Student: How can a small helical binder cover a surface where oily side chains lie among charged ones, without stranding those charges? The target is a ferritin/DPS domain-containing protein from Pseudomonadota.

Target sequence: MGSAKRFRSAPECYASALAIEHEAARRYREFAELLEDHGDRRTAALLRELAHFQEERVAALLTRSKGLALPQLEAWRYSWIDDAPPDKVAHELVYHLMTPHDALAIALGAERRAAAFFRQVGADAEDAGLARLAAEIVEEDEHQIARIEEAIARVPRPFRYGEDYEAFVMC

Starting minibinder: MTITEMIQEYFKSKERMSREDMEELLRSLEEELKKLKAKGNKSSSDKMIIFAAIKLIGRIKEWLKEN

A model of the two together, with the target as the first chain:
């Protein structure tokens, strides 16, 4: 009946934040490796820096949630890659086709989704500590969004790929 | 022909493909992509193949505008 489960406890919110931020960090490192293999060191370096910031947030969330019984969440619902690594053929196809703009657009969508999620966590929070954490994460997400937007303006713009591409990237 | 095979053939043959060849490839890719997107539980490979198909479809559409 309703859409997504609303979070009403600090453990649930920490679990969601950990899942989201951990998946983002892993994704950024994978894209960085791919782009470096293609010789795009500047975009790869930015993606590594984004991954580093996400990893620092994961570490902070783990420390702050230490001792809490965190529920298992469906983390795969927030990722476009959510199970075993793809086979060699699928990886090679993406390797030939992904551009720096693609990687940044996917990162931008992920950061915007994370910011929206934590904005809602903050709006719903009755615990001052959780509200403060959510606000801190939103602020960092906004900073990352601005950095990605600046970087996208500097890379070659791709063709318009239509609704299917936009849905995939912004999902 | 699978999406994977179509993409591999594109990279092998693109310099020799006529406009008609590109139009047929586009039609085939869009048909198979629709089927793959409708699949229920998608593996990581499925998701990456969907991405690759979307990218190639875009490249072909742009080529057709210019040729």
């Amino acid at each position: 009946m309703g859409s997504a489960k609303r979070f009403r406890s600090a453990p649930e919110c920490y679990a969601s934040a950990l899942a989201i931020e951990h998946e983002a960090a892993r994704r950024y490192r994978e894209f960085a490796e791919l782009l470096e293999d293609h010789g795009d060191r500047r975009t790869a370096a930015l993606l590594r820096e984004l991954a580093h910031f996400q990893e620092e947030r994961v570490a902070a969330l783990l420390t702050r949630s230490k001792g809490l019984a965190l529920p298992q969440l469906e983390a795969w619902r927030y990722s476009w890659i959510d199970d075993a690594p793809p086979d060699k053929v699928a990886h090679e196809l993406v390797y030939h086709l992904m551009t720096p703009h693609d990687a940044l657009a996917i990162a931008l969508g992920a950061e915007r989704r994370a910011a929206a999620f934590f904005r809602q966590v903050g709006a719903d929070a009755e615990d001052a500590g959780l509200a403060r954490l959510a606000a801190e994460i939103v602020e960092e997400d906004e900073h990352q969004i601005a950095r990605i937007e600046e970087a996208i303006a500097r890379v070659p713009r791709p063709f318009r790929y239509g609704e299917d591409y936009e849905a995939f990237v912004m999902c | 022909m699978t999406i994977t095979e179509m993409i591999q053939e594109y990279f092998k043959s693109k310099e020799r493909m006529s406009r008609e060849d590109m139009e047929e490839l586009l039609r085939s890719l869009e048909e198979e992509l629709k089927k793959l997107k409708a699949k229920g539980n998608k593996s990581s490979s499925d998701k990456m193949i969907i991405f690759a198909a979307i990218k190639l479809i875009g490249r072909i559409k742009e080529w057709l505008k210019e040729n």

Tutor: It needs to match both shape and polarity. Every structure here is predicted, and every binding outcome is inferred from those models, never measured. Replaced residues are always the binder's, and their contact partners the target's.

Student: The first candidate has S45Y, F51Q and E62F. F51 rests against target V94, D102, Y165 and F168; S45 grazes D87 and A90, and E62 grazes F159.

Tutor: This is expected to reduce affinity. No reliable binding arrangement emerges, perhaps because polar glutamine poorly suits that largely oily patch.

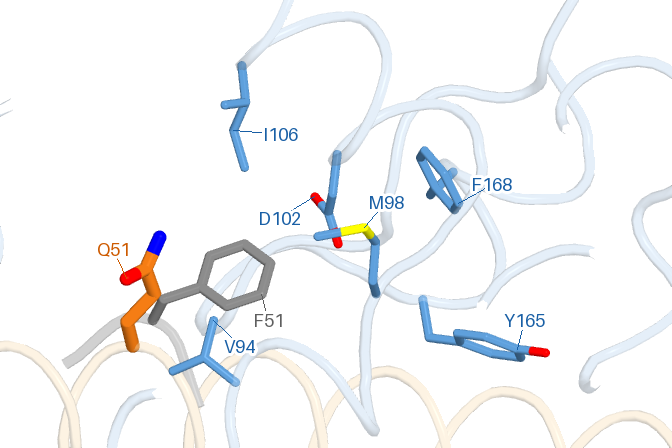
F51Q near target V94, D102, Y165 and F168, with the old side chain gray, the new orange and target residues blue. In every panel, a dashed line is a polar contact in that particular model; some don't hold up in repeat predictions, and the text doesn't count them.

Student: What about F11L, F51V and R59E? F51 occupies that patch, F11 touches target H96 and L97, and R59 also meets L97.

Tutor: Predicted affinity falls, again without a dependable placement. Shrinking two aromatic side chains may remove too much packing.

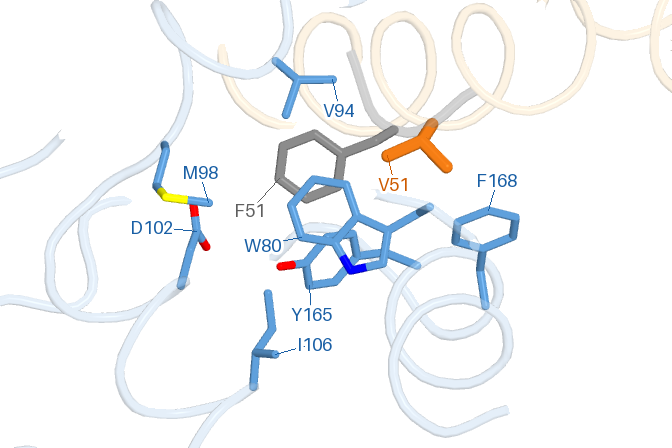
F51V beside target V94, D102 and Y165.

Student: And K14R with F51K, in the same patch? K14 has no steady partner.

Tutor: The pair is expected to reduce affinity. Placement is uncertain, though burying lysine's charge could be costly.

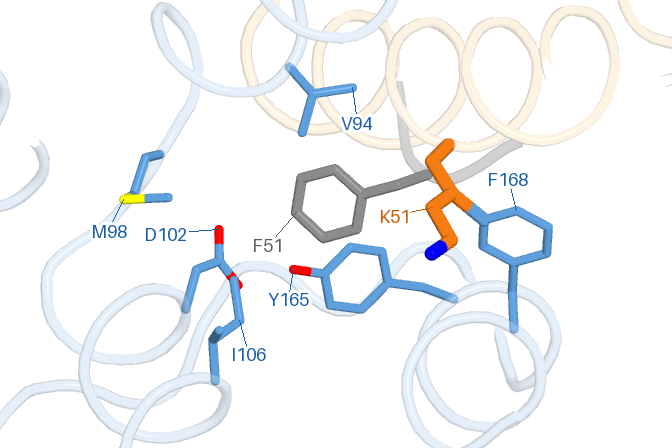
F51K beside target V94, D102 and F168.

Student: Next come T4K and K55N. T4 touches target V89; K55 contacts L97, hydrogen-bonds to Y161 and forms a salt bridge with D102.

Tutor: These are expected to enhance affinity, making this the current lead. N55 hydrogen-bonds to D102, R160 and the L97 backbone, while K4 pairs with D87 and touches V89 and L93. Either set of contacts could contribute.

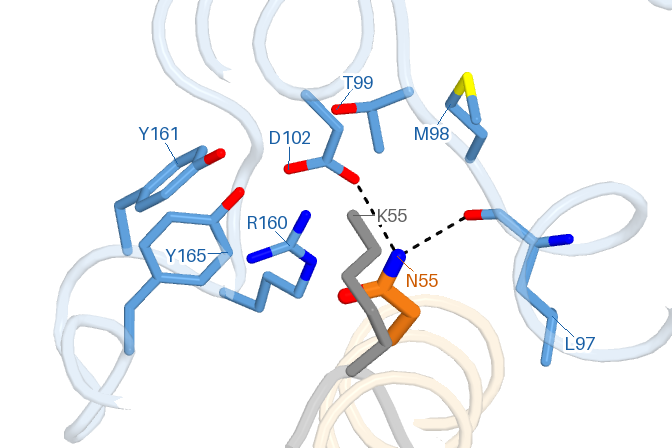
K55N among target L97, D102 and R160.

Student: Suppose we add L33H, F51V and R59Y. L33 has no steady partner, F51 still occupies its patch, and R59 touches target L97.

Tutor: That is expected to enhance affinity greatly, and all three carry forward. The binder shifts: V51 meets D102, Y165 and V169, Y59 lies against L97, and H33 has no steady contact. Binder K37 gains target F168, and binder S43 gains W80. Valine may permit this reseating, but it also appeared in a losing candidate, so context seems important.

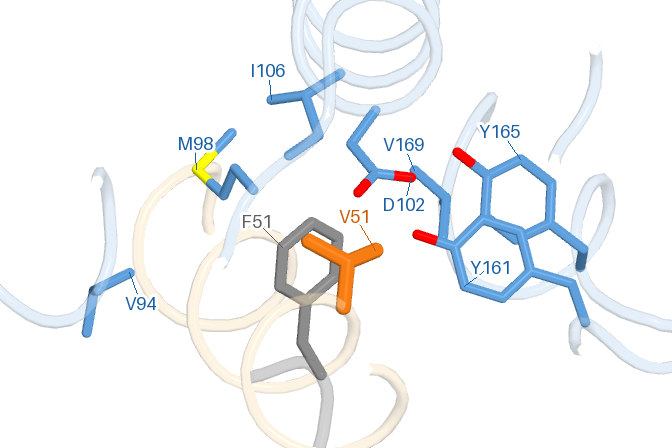
F51V among target D102, Y165 and V169.

Student: How about S43V, M48L and I49Y? S43 touches target W80 and hydrogen-bonds to D82, M48 nestles among F31, H91, Y95, M98 and I106, and I49 brushes V94.

Tutor: Expected affinity drops sharply. The binder moves, V43 loses its partners, and L48 and Y49 touch only V94. Lost hydrogen bonds to D82 and poorer pocket filling probably both matter.

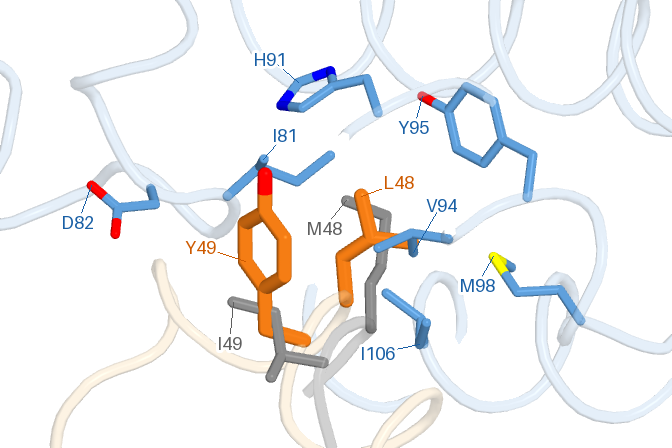
M48L and I49Y near target H91, V94 and Y95.

Student: Consider F11E, N41H and S45K. F11 covers target L93, H96 and L97, N41 skims S79 and R113, and S45 hydrogen-bonds to D82.

Tutor: They are expected to reduce affinity greatly. K45 forms a salt bridge with D82 and H41 touches S79, but E11 retains only L93. Losing aromatic coverage may outweigh those gains.

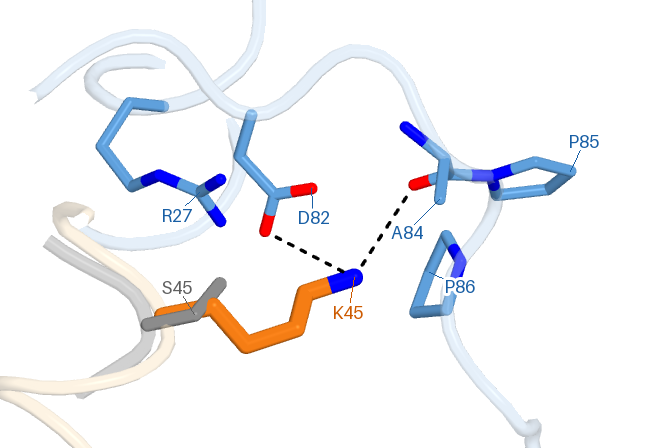
S45K near target D82, A84 and P86.

Student: What of K12N, M48L and Y59R? K12 lacks a steady partner, M48 fills its pocket, and Y59 touches target L97.

Tutor: A large reduction in affinity is expected. N12 stays unengaged and R59 keeps L97, while L48 reaches V94, M98 and I106 but misses F31, H91 and Y95. Branched leucine may lack methionine's flexible reach.

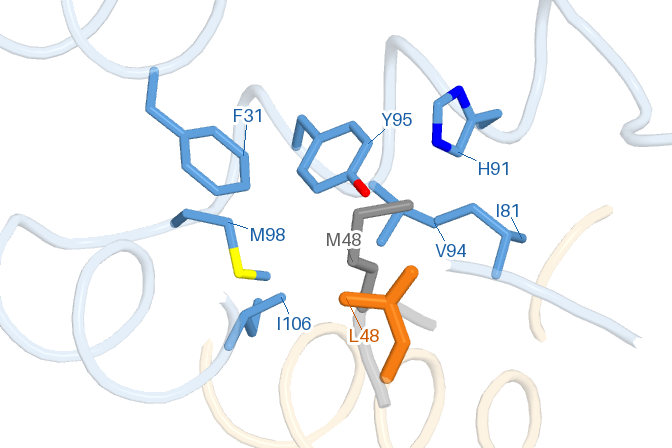
M48L among target F31, H91, Y95 and M98.

Student: Then S44N and K47R? S44 lightly contacts several target residues, including E23 and D82. K47 touches I106, hydrogen-bonds to the C171 backbone and sits near positive R113.

Tutor: This candidate is expected to enhance affinity and becomes the current lead. N44 hydrogen-bonds to target E23 and R113, and through its backbone to D82. R47 lies against R113 and bonds to the F168 backbone. That network plausibly offsets the continuing closeness of like charges.

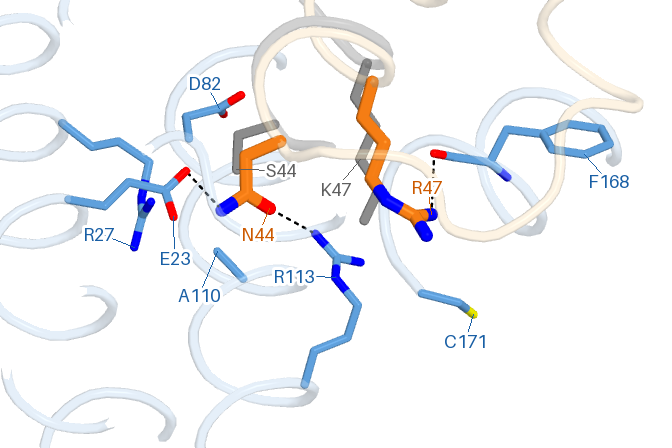
S44N and K47R near target E23, D82, R113 and F168.

Student: What happens with F11L and V51F? F11 covers target L93, H96 and L97; V51 meets D102, Y165 and V169.

Tutor: Predicted affinity falls steeply. L11 keeps only H96, and F51 regains its original partners as the binder shifts, losing contact with W80. Bulk at 51 may disturb the seating while leucine covers less surface.

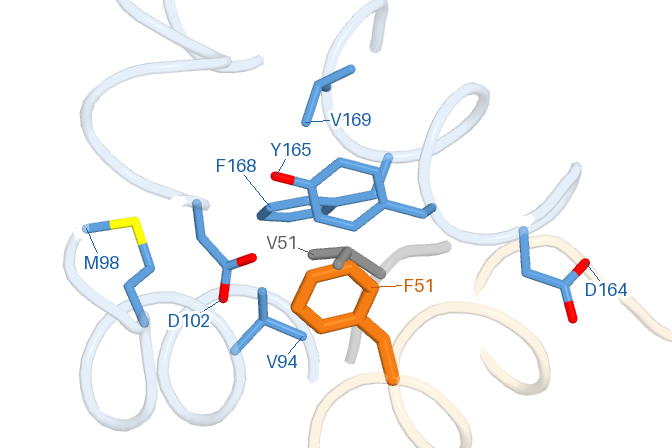
V51F near target V94, D102, Y165 and F168.

Student: And F11I and V51Y at those same sites, plus R47E? R47 adjoins target R113 and bonds to the F168 backbone.

Tutor: Together they are expected to reduce affinity greatly. E47 pairs with R113, but I11 loses steady contact and the binder shifts, with Y51 against D102, A105 and I106. A salt bridge apparently cannot make up for disrupted packing.

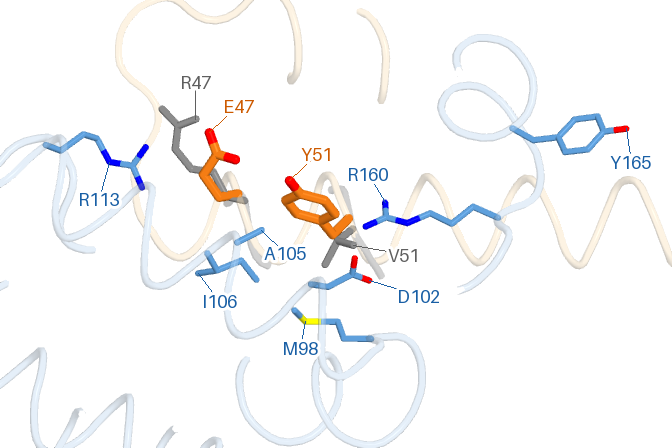
V51Y and R47E near target D102, A105, I106 and R113.

Student: Take N44S, M48L and V51F. N44 bonds to target E23, D82 and R113, M48 fills its pocket, and V51 meets D102, Y165 and V169.

Tutor: Much weaker binding is predicted. S44 bonds to the W80 backbone but loses E23 and R113, and L48 retains only target F31 and M98. F51 touches more residues than valine, suggesting that extra contact there cannot replace those anchors.

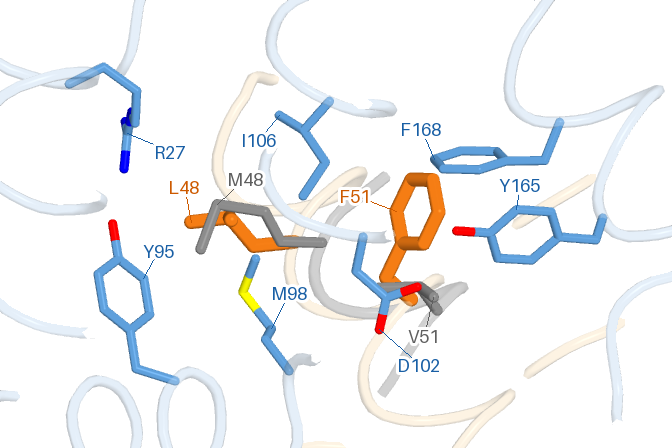
M48L and V51F near target M98, D102 and Y165.

Student: How do Q8I, R47E and M48F fare? Q8 touches target L93, R47 meets R113 and F168, and M48's pocket includes H91.

Tutor: They are expected to reduce affinity substantially. I8 adds A90, E47 pairs with R113, and F48 keeps the pocket contacts except H91. Binder K37 and K42 lose target F168, so the rigid ring or reversed charge may unsettle neighboring contacts.

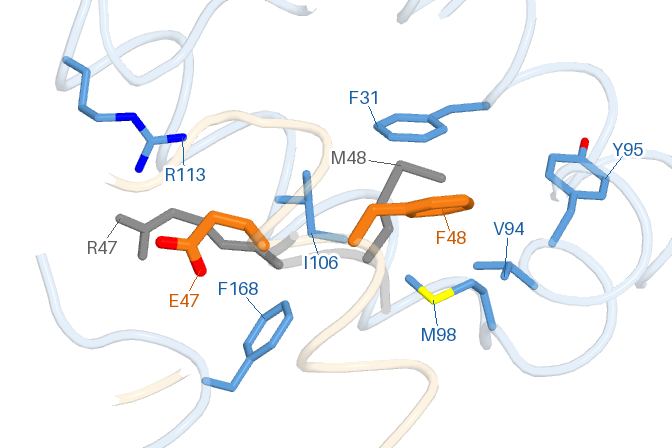
M48F and R47E near target F31, Y95 and R113.

Student: What about R47D with G58Q? R47 has those same partners, and G58 grazes target R160.

Tutor: Lower affinity is expected. D47 pairs with R113 and touches F168, and Q58 meets R160. However, the hydrogen bond to F168's backbone disappears, as does binder S43's bond to D82, possibly outweighing the charge pairing.

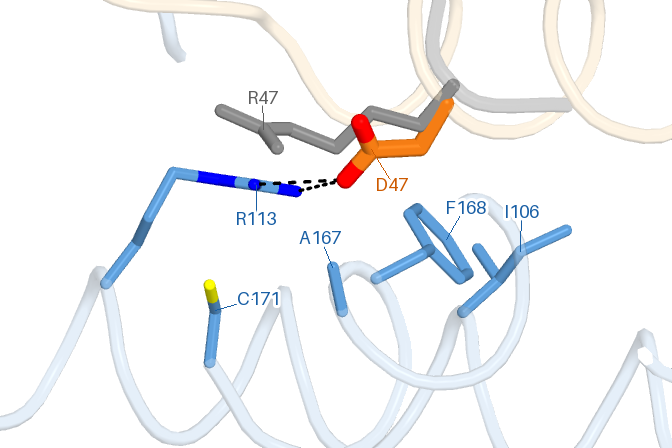
R47D near target R113 and F168.

Student: And R47D with N44Y? R47 contacts target R113 and F168, while N44 bonds to E23, D82 and R113.

Tutor: Expected affinity is essentially unchanged, so the current lead stays. Y44 spreads over target E23, A24, R27, I106 and A110, and D47 pairs with R113. Broader packing may compensate for lost hydrogen bonds.

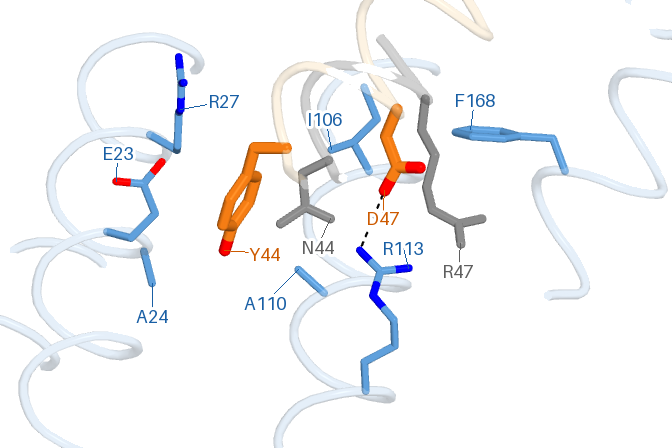
N44Y and R47D near target E23, R27 and R113.

Student: What follows from Y59W and E62Y? Y59 rests on target L97 and R160, and E62 brushes R160.

Tutor: Predicted affinity holds about level, and neither is kept. W59 only skims R160, and Y62 has no steady partner. The contacts do not explain this tolerance.

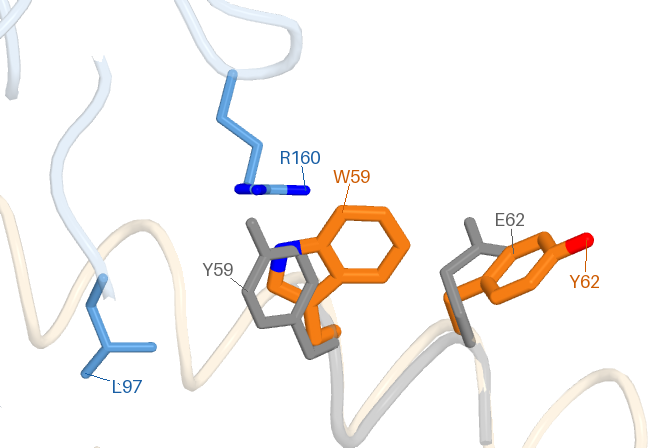
Y59W and E62Y near target L97 and R160.

Student: Which design is best overall?

Tutor: The one carrying T4K, L33H, S44N, K47R, F51V, K55N and R59Y, which together are expected to enhance affinity greatly over the start. Its interface is confidently modelled.

Final sequence: MTIKEMIQEYFKSKERMSREDMEELLRSLEEEHKKLKAKGNKSNSDRMIIVAAINLIGYIKEWLKEN

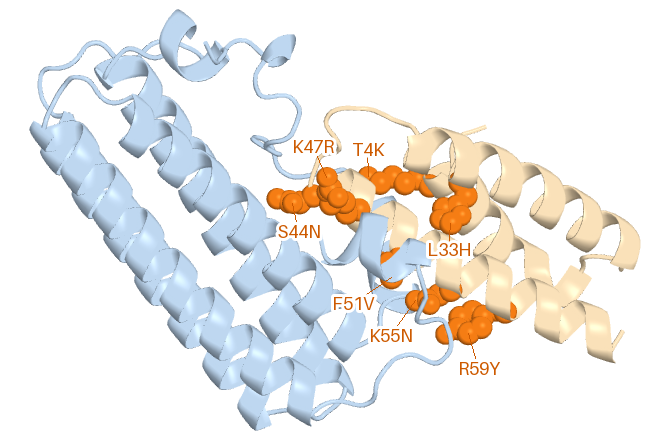
The final complex, with the target pale blue, the binder pale orange and side chains differing from the start as orange spheres.

Student: So what does this target want from a binder?

Tutor: The predictions favor a closely fitted oily center: aromatic F11 over target L93, H96 and L97, flexible M48 reaching toward target F31, H91 and Y95, and compact V51 beside Y165. Around it, they favor hydrogen bonds from binder S43 and S45 to D82, N44 to target E23 and R113, R47 to F168's backbone, and N55 to D102 and L97's backbone. Binder positions 44 and 59 appear more tolerant.

They disfavor candidates that replace F11 or M48, or restore bulk at 51, and no candidate with an acid at 47 improves, despite its salt bridge. Because the replacements always come in groups, these individual preferences remain inferences.